# Substitutions in a nanobody against a Streptomyces monooxygenase

The target is an antibiotic biosynthesis monooxygenase from Streptomyces.

Target sequence: MPVVVATVRTKPGRREDVLAAFRRHTPAVHAEPGCLLYAVHSGEDRVTVIENWADQASLDAHSAGPALEAIGAEIAEALAAPVDVAVLQPVPAGEPGKDRLPQT

Starting nanobody sequence: EVQLVESGGGLVQPGGSLTLSCAASGFTISLYFMAWYRQAPGKKRELVAYISIRGNTLYMKSVKGRFTISRDNAKNSVYLQMNSLRAEDTAVYYCAAINIRTFEAYWGQGTLVTVSS

Predicted complex (target, then binder):
Amino acid sequence: MPVVVATVRTKPGRREDVLAAFRRHTPAVHAEPGCLLYAVHSGEDRVTVIENWADQASLDAHSAGPALEAIGAEIAEALAAPVDVAVLQPVPAGEPGKDRLPQT
Amino acid sequence: EVQLVESGGGLVQPGGSLTLSCAASGFTISLYFMAWYRQAPGKKRELVAYISIRGNTLYMKSVKGRFTISRDNAKNSVYLQMNSLRAEDTAVYYCAAINIRTFEAYWGQGTLVTVSS
Repeated sequence: MPVVVATVRTKPGRREDVLAAFRRHTPAVHAEPGCLLYAVHSGEDRVTVIENWADQASLDAHSAGPALEAIGAEIAEALAAPVDVAVLQPVPAGEPGKDRLPQT
Repeated sequence: EVQLVESGGGLVQPGGSLTLSCAASGFTISLYFMAWYRQAPGKKRELVAYISIRGNTLYMKSVKGRFTISRDNAKNSVYLQMNSLRAEDTAVYYCAAINIRTFEAYWGQGTLVTVSS
């Protein structure tokens, strides 16, 4: 179950425009088959999305999907840098249930 | 060298039509989302329309039904057909090529569209 962390660095004064684009399209992403988590977070001049997908095929479909395409077109001029996308694997350790993303 | 060059802007009467063209060089558009943006005086640059590598399109609400984006991968070009033009469509129009993975965009220099009687 791949985990994705995508970090969007925003131009000064543009973070809220980027958040608005994610807000408009996140319901469509949540409706995509295999979307276990798509959680948008804001920080100083950044927006980070933490994602969990049922399998690689679901992630691949999302990456080519219309919701992500719309987000990309809406935010492209507000980016300070190319989006940093990391596809990650869990590293099990310590107490079960505290070493992985919540599943409910 | 990567370039996008817009053309086809000008002065047009309300209700008129224009076709904007954007020619790409130094890369192939077949691998990029292509988009038109516009910026009116004193306003933010805003997305007008985009077209995916598979031909799916999206339009801003105020232009839907009046504008048509298209791409011709063989000519390495993207177009914006603008019909039923209004004064509020007056802006500099920019072509962009958007990387599908990183959303990094290449930008053209812009072409001015003025809608005025």

All structures and changes in binding described here are computed predictions, and none has been checked by experiment.

## Step 1: E104W

What happens when the binder's CDR3 residue Glu104, numbered sequentially along the chain, becomes tryptophan?

Result: Predicted affinity increases greatly, and this variant becomes the current lead. Glu104 rests only against the target's Pro82, whereas Trp104 lies along the target loop formed by Leu79, Ala80, Ala81 and Pro82. A broad indole ring probably suits this nonpolar stretch better than a charged carboxylate. The gain comes even though binder Phe33 and Arg45 lose their packing against target Glu69 and Glu77, respectively.

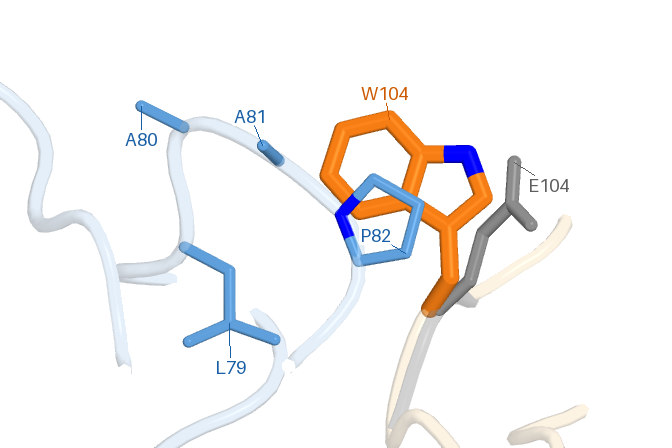
E104W is shown with the old side chain in gray, the new one in orange, and target Leu79, Ala80, Ala81 and Pro82 in blue. Throughout, dashed lines are the polar contacts of just the one model drawn; the text counts only contacts that most of the models share.

## Step 2: F103I

How does the binder fare with isoleucine in place of its neighboring CDR3 residue, Phe103?

Result: The variant comes out far behind in the prediction. In the current lead, Phe103 sits against Leu68, Gly72 and Ile75 of a target helix and Val83 of the adjoining loop. With isoleucine, the binder cannot be placed reliably. Both residues are hydrophobic, so the ring's reach and flat shape probably matter.

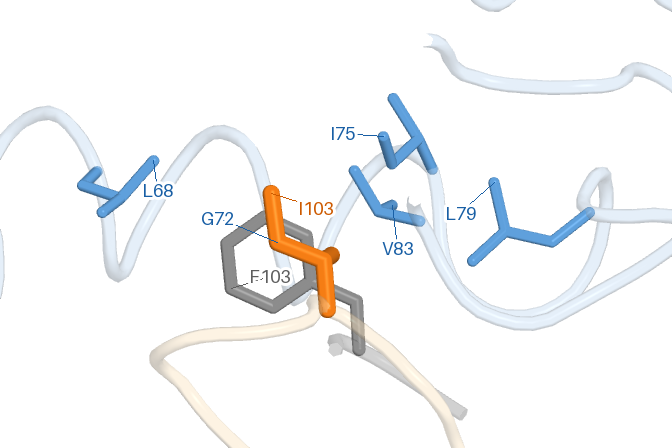
F103I appears among target Leu68, Gly72, Ile75, Leu79 and Val83.

## Step 3: W104F

What follows from exchanging the binder's Trp104 for phenylalanine, a smaller aromatic residue?

Result: This is a predicted loss, so tryptophan stays. Phe104 touches the same target residues, Leu79 through Pro82, and the contacts alone do not explain the difference. The smaller ring may simply cover less of their surface.

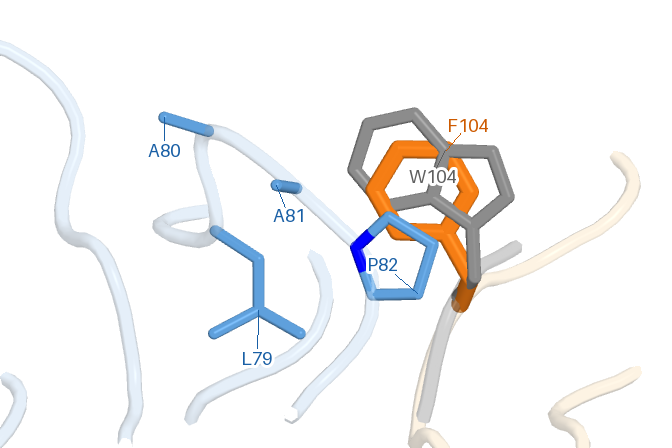
W104F is drawn beside target Leu79, Ala80, Ala81 and Pro82.

## Step 4: I98Y

What is the effect of tyrosine at the binder's Ile98, early in CDR3?

Result: The substitution is predicted to be very harmful. Ile98 lies against Ala76 on the target helix, and the tyrosine variant has no dependable binding arrangement. A long ring with a polar tip may not fit so close to the helix.

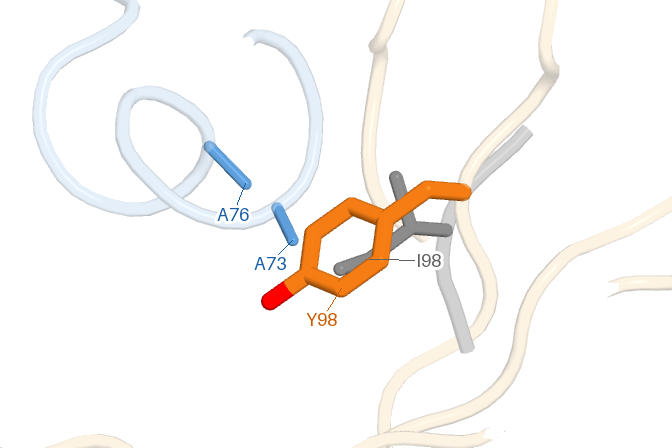
I98Y is shown with target Ala73 and Ala76.

## Step 5: R54M/F103S

How does the binder respond when Arg54 in CDR2 becomes methionine and Phe103 becomes serine?

Result: By the model, it is much less likely to bind, and its position on the target is uncertain. Methionine cannot reproduce the hydrogen bond from Arg54 to the backbone of target Ala64. Small, polar serine lacks the ring that spans target Leu68, Gly72, Ile75 and Val83. Step 2 casts suspicion on the loss of that ring, but these substitutions are not separated here.

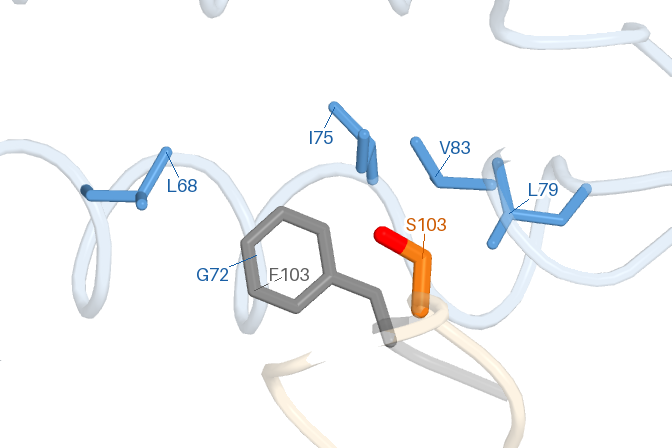
F103S is laid onto the earlier design's pose, near target Leu68, Gly72, Ile75 and Val83.

## Step 6: L31P

What does proline do in place of Leu31 in the binder's CDR1?

Result: The variant comes out ahead in the prediction, and L31P joins E104W in the current lead. Neither leucine nor proline keeps a steady contact with the target, so contacts offer no explanation. Proline restricts the backbone and might hold CDR1 in a useful shape.

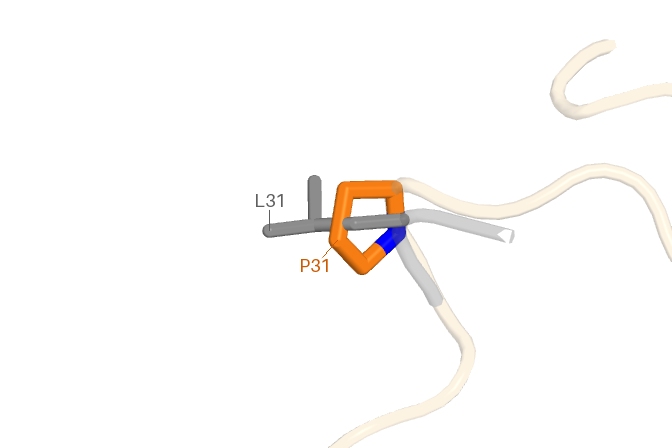
L31P is shown with no target residue near enough to draw.

## Step 7: R54H/T102Q

What if the binder takes histidine at Arg54 together with glutamine at Thr102 in CDR3?

Result: Predicted affinity decreases sharply, and no trustworthy complex emerges. In the current lead, Arg54 only grazes target Ala64. Thr102 rests on target Pro82 and forms a backbone-to-backbone hydrogen bond with target Val83. Position 102 thus appears to have more at stake, although either substitution could contribute.

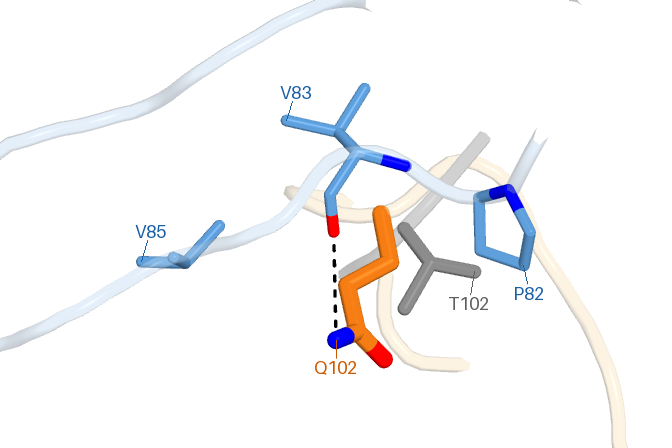
T102Q is seen beside target Pro82, Val83 and Val85.

## Step 8: Y50H/F103P

How do histidine at the binder's CDR2 residue Tyr50 and proline at Phe103 work together?

Result: The pair brings a large predicted loss, leaving the binding geometry unresolved. Tyr50 normally covers Glu69, Ala70 and Ala73 on the target helix, and histidine offers a smaller, more polar ring. Proline removes the aromatic group at 103 and constrains the backbone beside the hydrogen bond to target Val83. Any of these effects could be responsible.

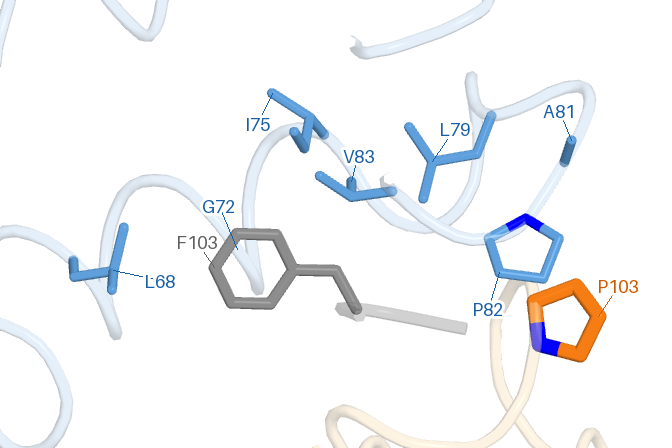
F103P is overlaid on the earlier design's pose, with target residues including Leu68, Gly72, Ile75 and Val83.

## Step 9: Y50Q/F103E

What about glutamine and glutamate at the same binder positions, 50 and 103?

Result: This variant falls far behind the current lead in the prediction and has no reliable placement. Both aromatic rings that meet the target helix are gone. Glutamate would also bring a charge close to target Leu68, Ile75 and Val83, which is probably costly, though its share of the loss is unknown.

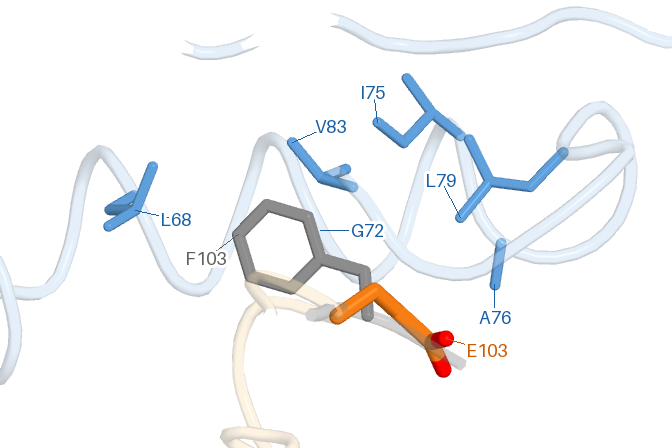
F103E is shown with target residues including Leu68, Ile75, Ala76 and Val83.

## Step 10: W104Y

How does tyrosine compare with the binder's Trp104?

Result: The model makes the tyrosine variant less likely to bind. Tyr104 keeps target Leu79, Ala81 and Pro82 but loses Ala80. Phenylalanine retains Ala80 and also trails tryptophan, so ring size is a more consistent explanation than that particular contact.

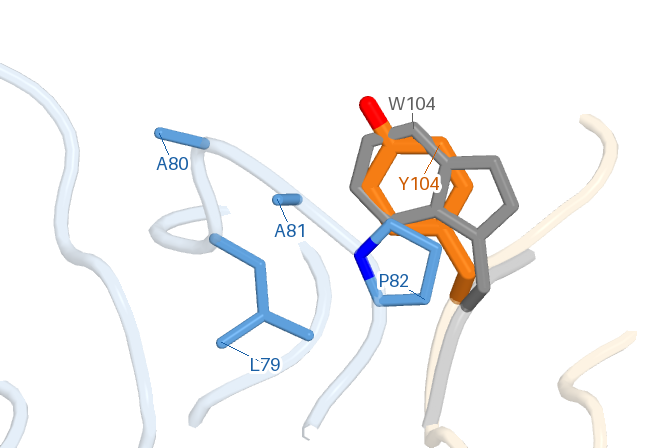
W104Y appears alongside target Leu79, Ala80, Ala81 and Pro82.

## Step 11: W104I

What happens with a branched aliphatic residue, isoleucine, at binder position 104?

Result: A large drop in predicted affinity follows. Where Trp104 lies along target Leu79 through Pro82, the isoleucine variant yields no convincing complex. The series suggests that hydrophobicity is not enough and that this loop favors a broad, flat ring.

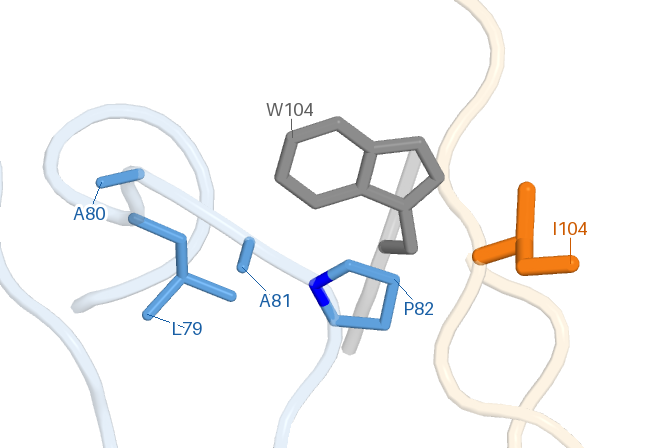
W104I is placed on the earlier design's pose, beside target Leu79 through Pro82.

## Step 12: T102F/F103V

What comes of shifting the binder's phenylalanine to position 102 and putting valine at 103?

Result: The combination is predicted to be very harmful, and the new contacts cannot be assigned with confidence. Valine is probably too short to bridge target Leu68 and Val83 as Phe103 does. A ring in place of Thr102, beside target Pro82, does not rescue the design and may carry its own cost.

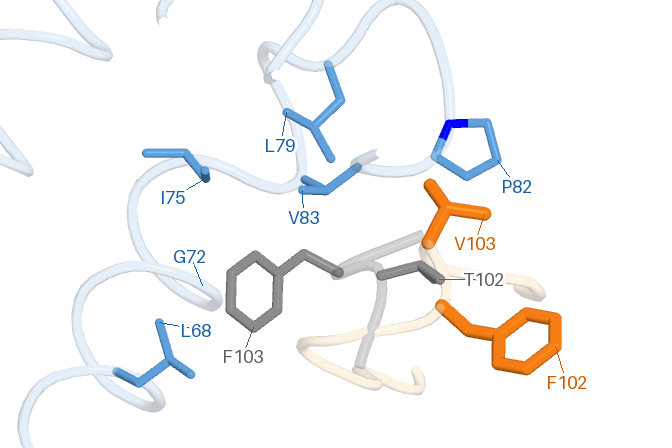
T102F/F103V is laid onto the earlier design's pose, near target Leu68, Ile75, Pro82 and Val83.

## Step 13: T102L/F103V

How does the binder do when leucine at 102 accompanies valine at 103?

Result: It is far less likely to bind than the current lead, by the model, and finds no clear position on the target. Both new side chains are nonpolar, but they apparently cannot replace the fit of Thr102 on target Pro82 and of Phe103 against the helix.

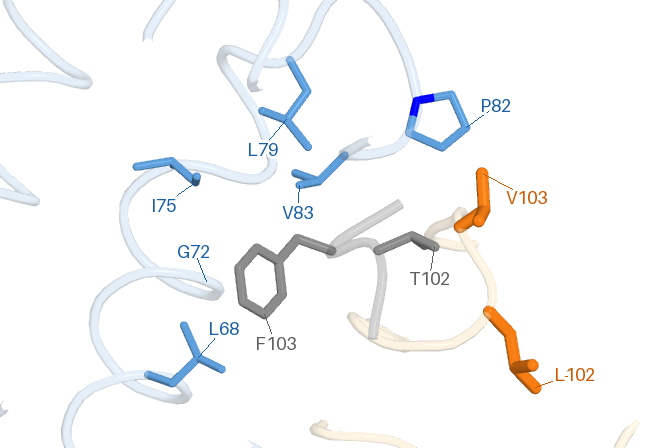
T102L/F103V is superimposed on the earlier design's pose, with target Leu68, Gly72, Pro82 and Val83.

## Step 14: F33G/R101K

What is the effect of changing the binder's Phe33 in CDR1 to glycine and Arg101 in CDR3 to lysine?

Result: The pair is predicted to be helpful, and both substitutions enter the current lead. Phe33 only brushes target Glu69, and Gly33 has no lasting contact. Lys101, like the arginine before it, just reaches target Val85. Elsewhere, binder Leu58 takes over from Tyr50 in packing against target Ala70. Removing a bulky ring may let the binder settle differently on the helix, but neither substitution can be credited alone.

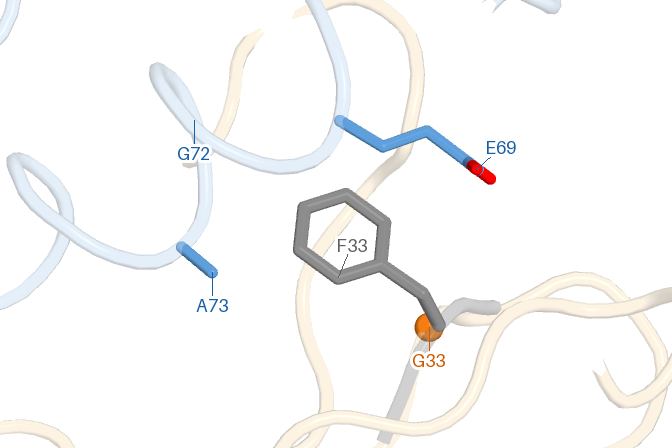
F33G is shown near target Glu69, Gly72 and Ala73.

## Step 15: T102L

What does leucine at the binder's Thr102 do on its own?

Result: It causes a large predicted loss. Leu102 preserves both the packing on target Pro82 and the backbone hydrogen bond with target Val83. Binder Phe103 regains target Ile75, a contact absent from the current lead, while binder Ile98 loses target Ala76. This exchange hints at a shift in CDR3 but does not readily explain so large an effect.

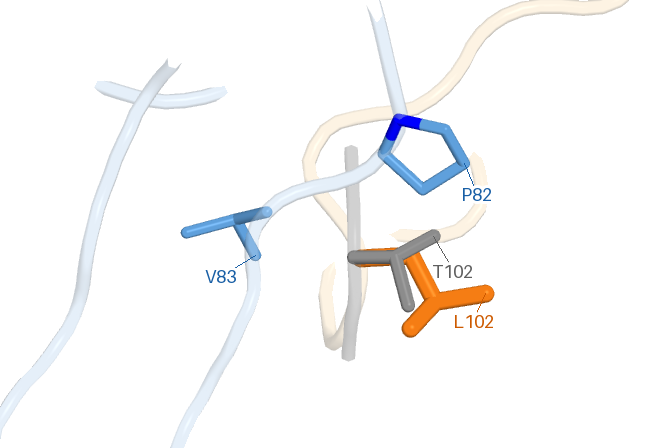
T102L is drawn next to target Pro82 and Val83.

## Step 16: S52D/R54Y

How does the binder fare with aspartate at Ser52 and tyrosine at Arg54, both in CDR2?

Result: Predicted affinity decreases steeply, with no well-defined complex. Ser52 lightly touches target Glu69, while Arg54 has no stable contact in the current lead. Adding a negative charge near Glu69 while removing a positive one could create repulsion, though the bulk of tyrosine may also matter.

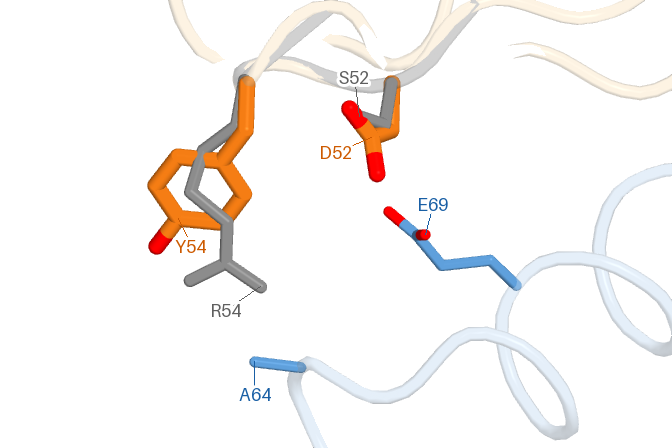
S52D/R54Y is laid onto the earlier design's pose, beside target Ala64 and Glu69.

## Step 17: T102W/F103I

What happens when tryptophan at binder position 102 is paired with isoleucine at 103?

Result: The prediction puts this variant far behind and cannot settle where it sits. It gives up the Phe103 ring that meets target Leu68, Gly72 and Val83, and adds bulk beside target Pro82. F103I alone is very harmful in the step 2 prediction, so it may be enough to account for this outcome.

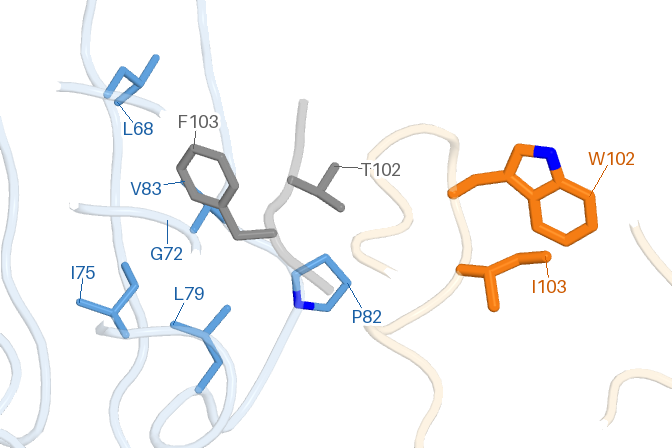
T102W/F103I is overlaid on the earlier design's pose, among target Leu68, Gly72, Pro82 and Val83.

## Step 18: T102Q

How does glutamine alone compare with the binder's Thr102?

Result: The substitution is predicted to be harmful. Gln102 keeps the contact with target Pro82 and the backbone pairing with target Val83, and it adds a hydrogen bond to the Val83 backbone. Binder Lys44 also gains packing against target Arg14. These added contacts do not explain a loss. Since leucine also falls behind, the short, beta-branched threonine may better support the extended backbone here.

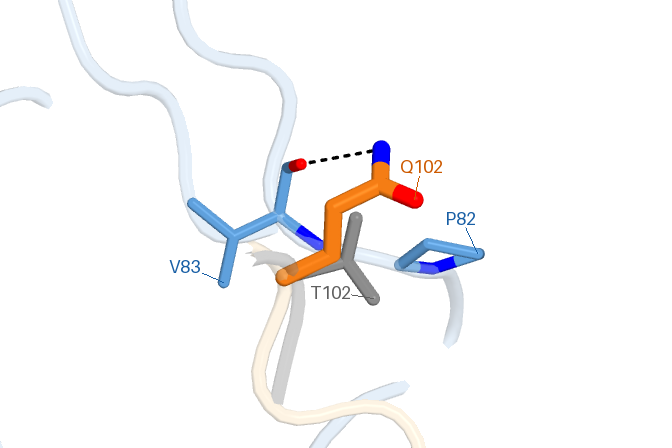
T102Q appears with target Pro82 and Val83.

## Step 19: T28S

What follows from trimming Thr28 in the binder's CDR1 to serine?

Result: The substitution is predicted to be harmless, with essentially no change, and the current lead keeps threonine. Neither residue makes sustained contact with the target, which fits a neutral outcome for so conservative an exchange.

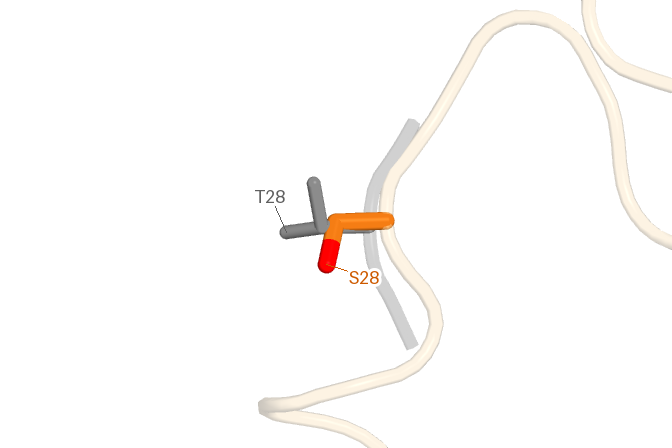
T28S is shown without target residues, as none lies close enough.

## The final design and what the target wants

The best design overall comes from step 14. It carries L31P/F33G/R101K/E104W, comes out far ahead of the start in the prediction, and has a confidently modelled interface.

Final sequence: EVQLVESGGGLVQPGGSLTLSCAASGFTISPYGMAWYRQAPGKKRELVAYISIRGNTLYMKSVKGRFTISRDNAKNSVYLQMNSLRAEDTAVYYCAAINIKTFWAYWGQGTLVTVSS

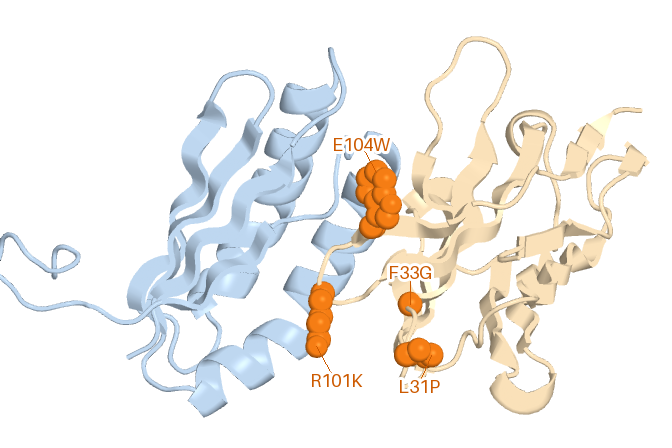
The whole final complex is shown with the target in pale blue, the binder in pale orange, and side chains that differ from the start as orange spheres.

The predictions favor a binder whose CDR3 fits the nonpolar surface between the target's helix and loop. At binder position 104 they prefer tryptophan, spread along target Leu79 through Pro82. They favor phenylalanine at 103, against target Leu68, Gly72 and Val83, and compact threonine at 102, where the backbone pairs with Val83. At 98, beside target Ala76, isoleucine does much better than tyrosine.

Around this core, binder Tyr37 donates a hydrogen bond to the backbone of target Ala73, and binder Leu47, Tyr50 and Leu58 cover the helix. Binder Tyr37, Arg45 and Trp107 meet target Glu77, while binder Lys44 forms a salt bridge with target Asp17 despite lying near the like-charged Arg14. None of these binder positions is varied alone, so their preferences are less certain. The predictions also favor binder Pro31 and the Gly33/Lys101 pair, although these make little or no direct contact.

The modelled outcomes argue against smaller or charged residues at 104, removal of the ring at 103, longer side chains at 102 and, more tentatively, a more negative CDR2 near target Glu69. Side chains of matching shape appear to count for more here than extra hydrophobicity or an added hydrogen bond.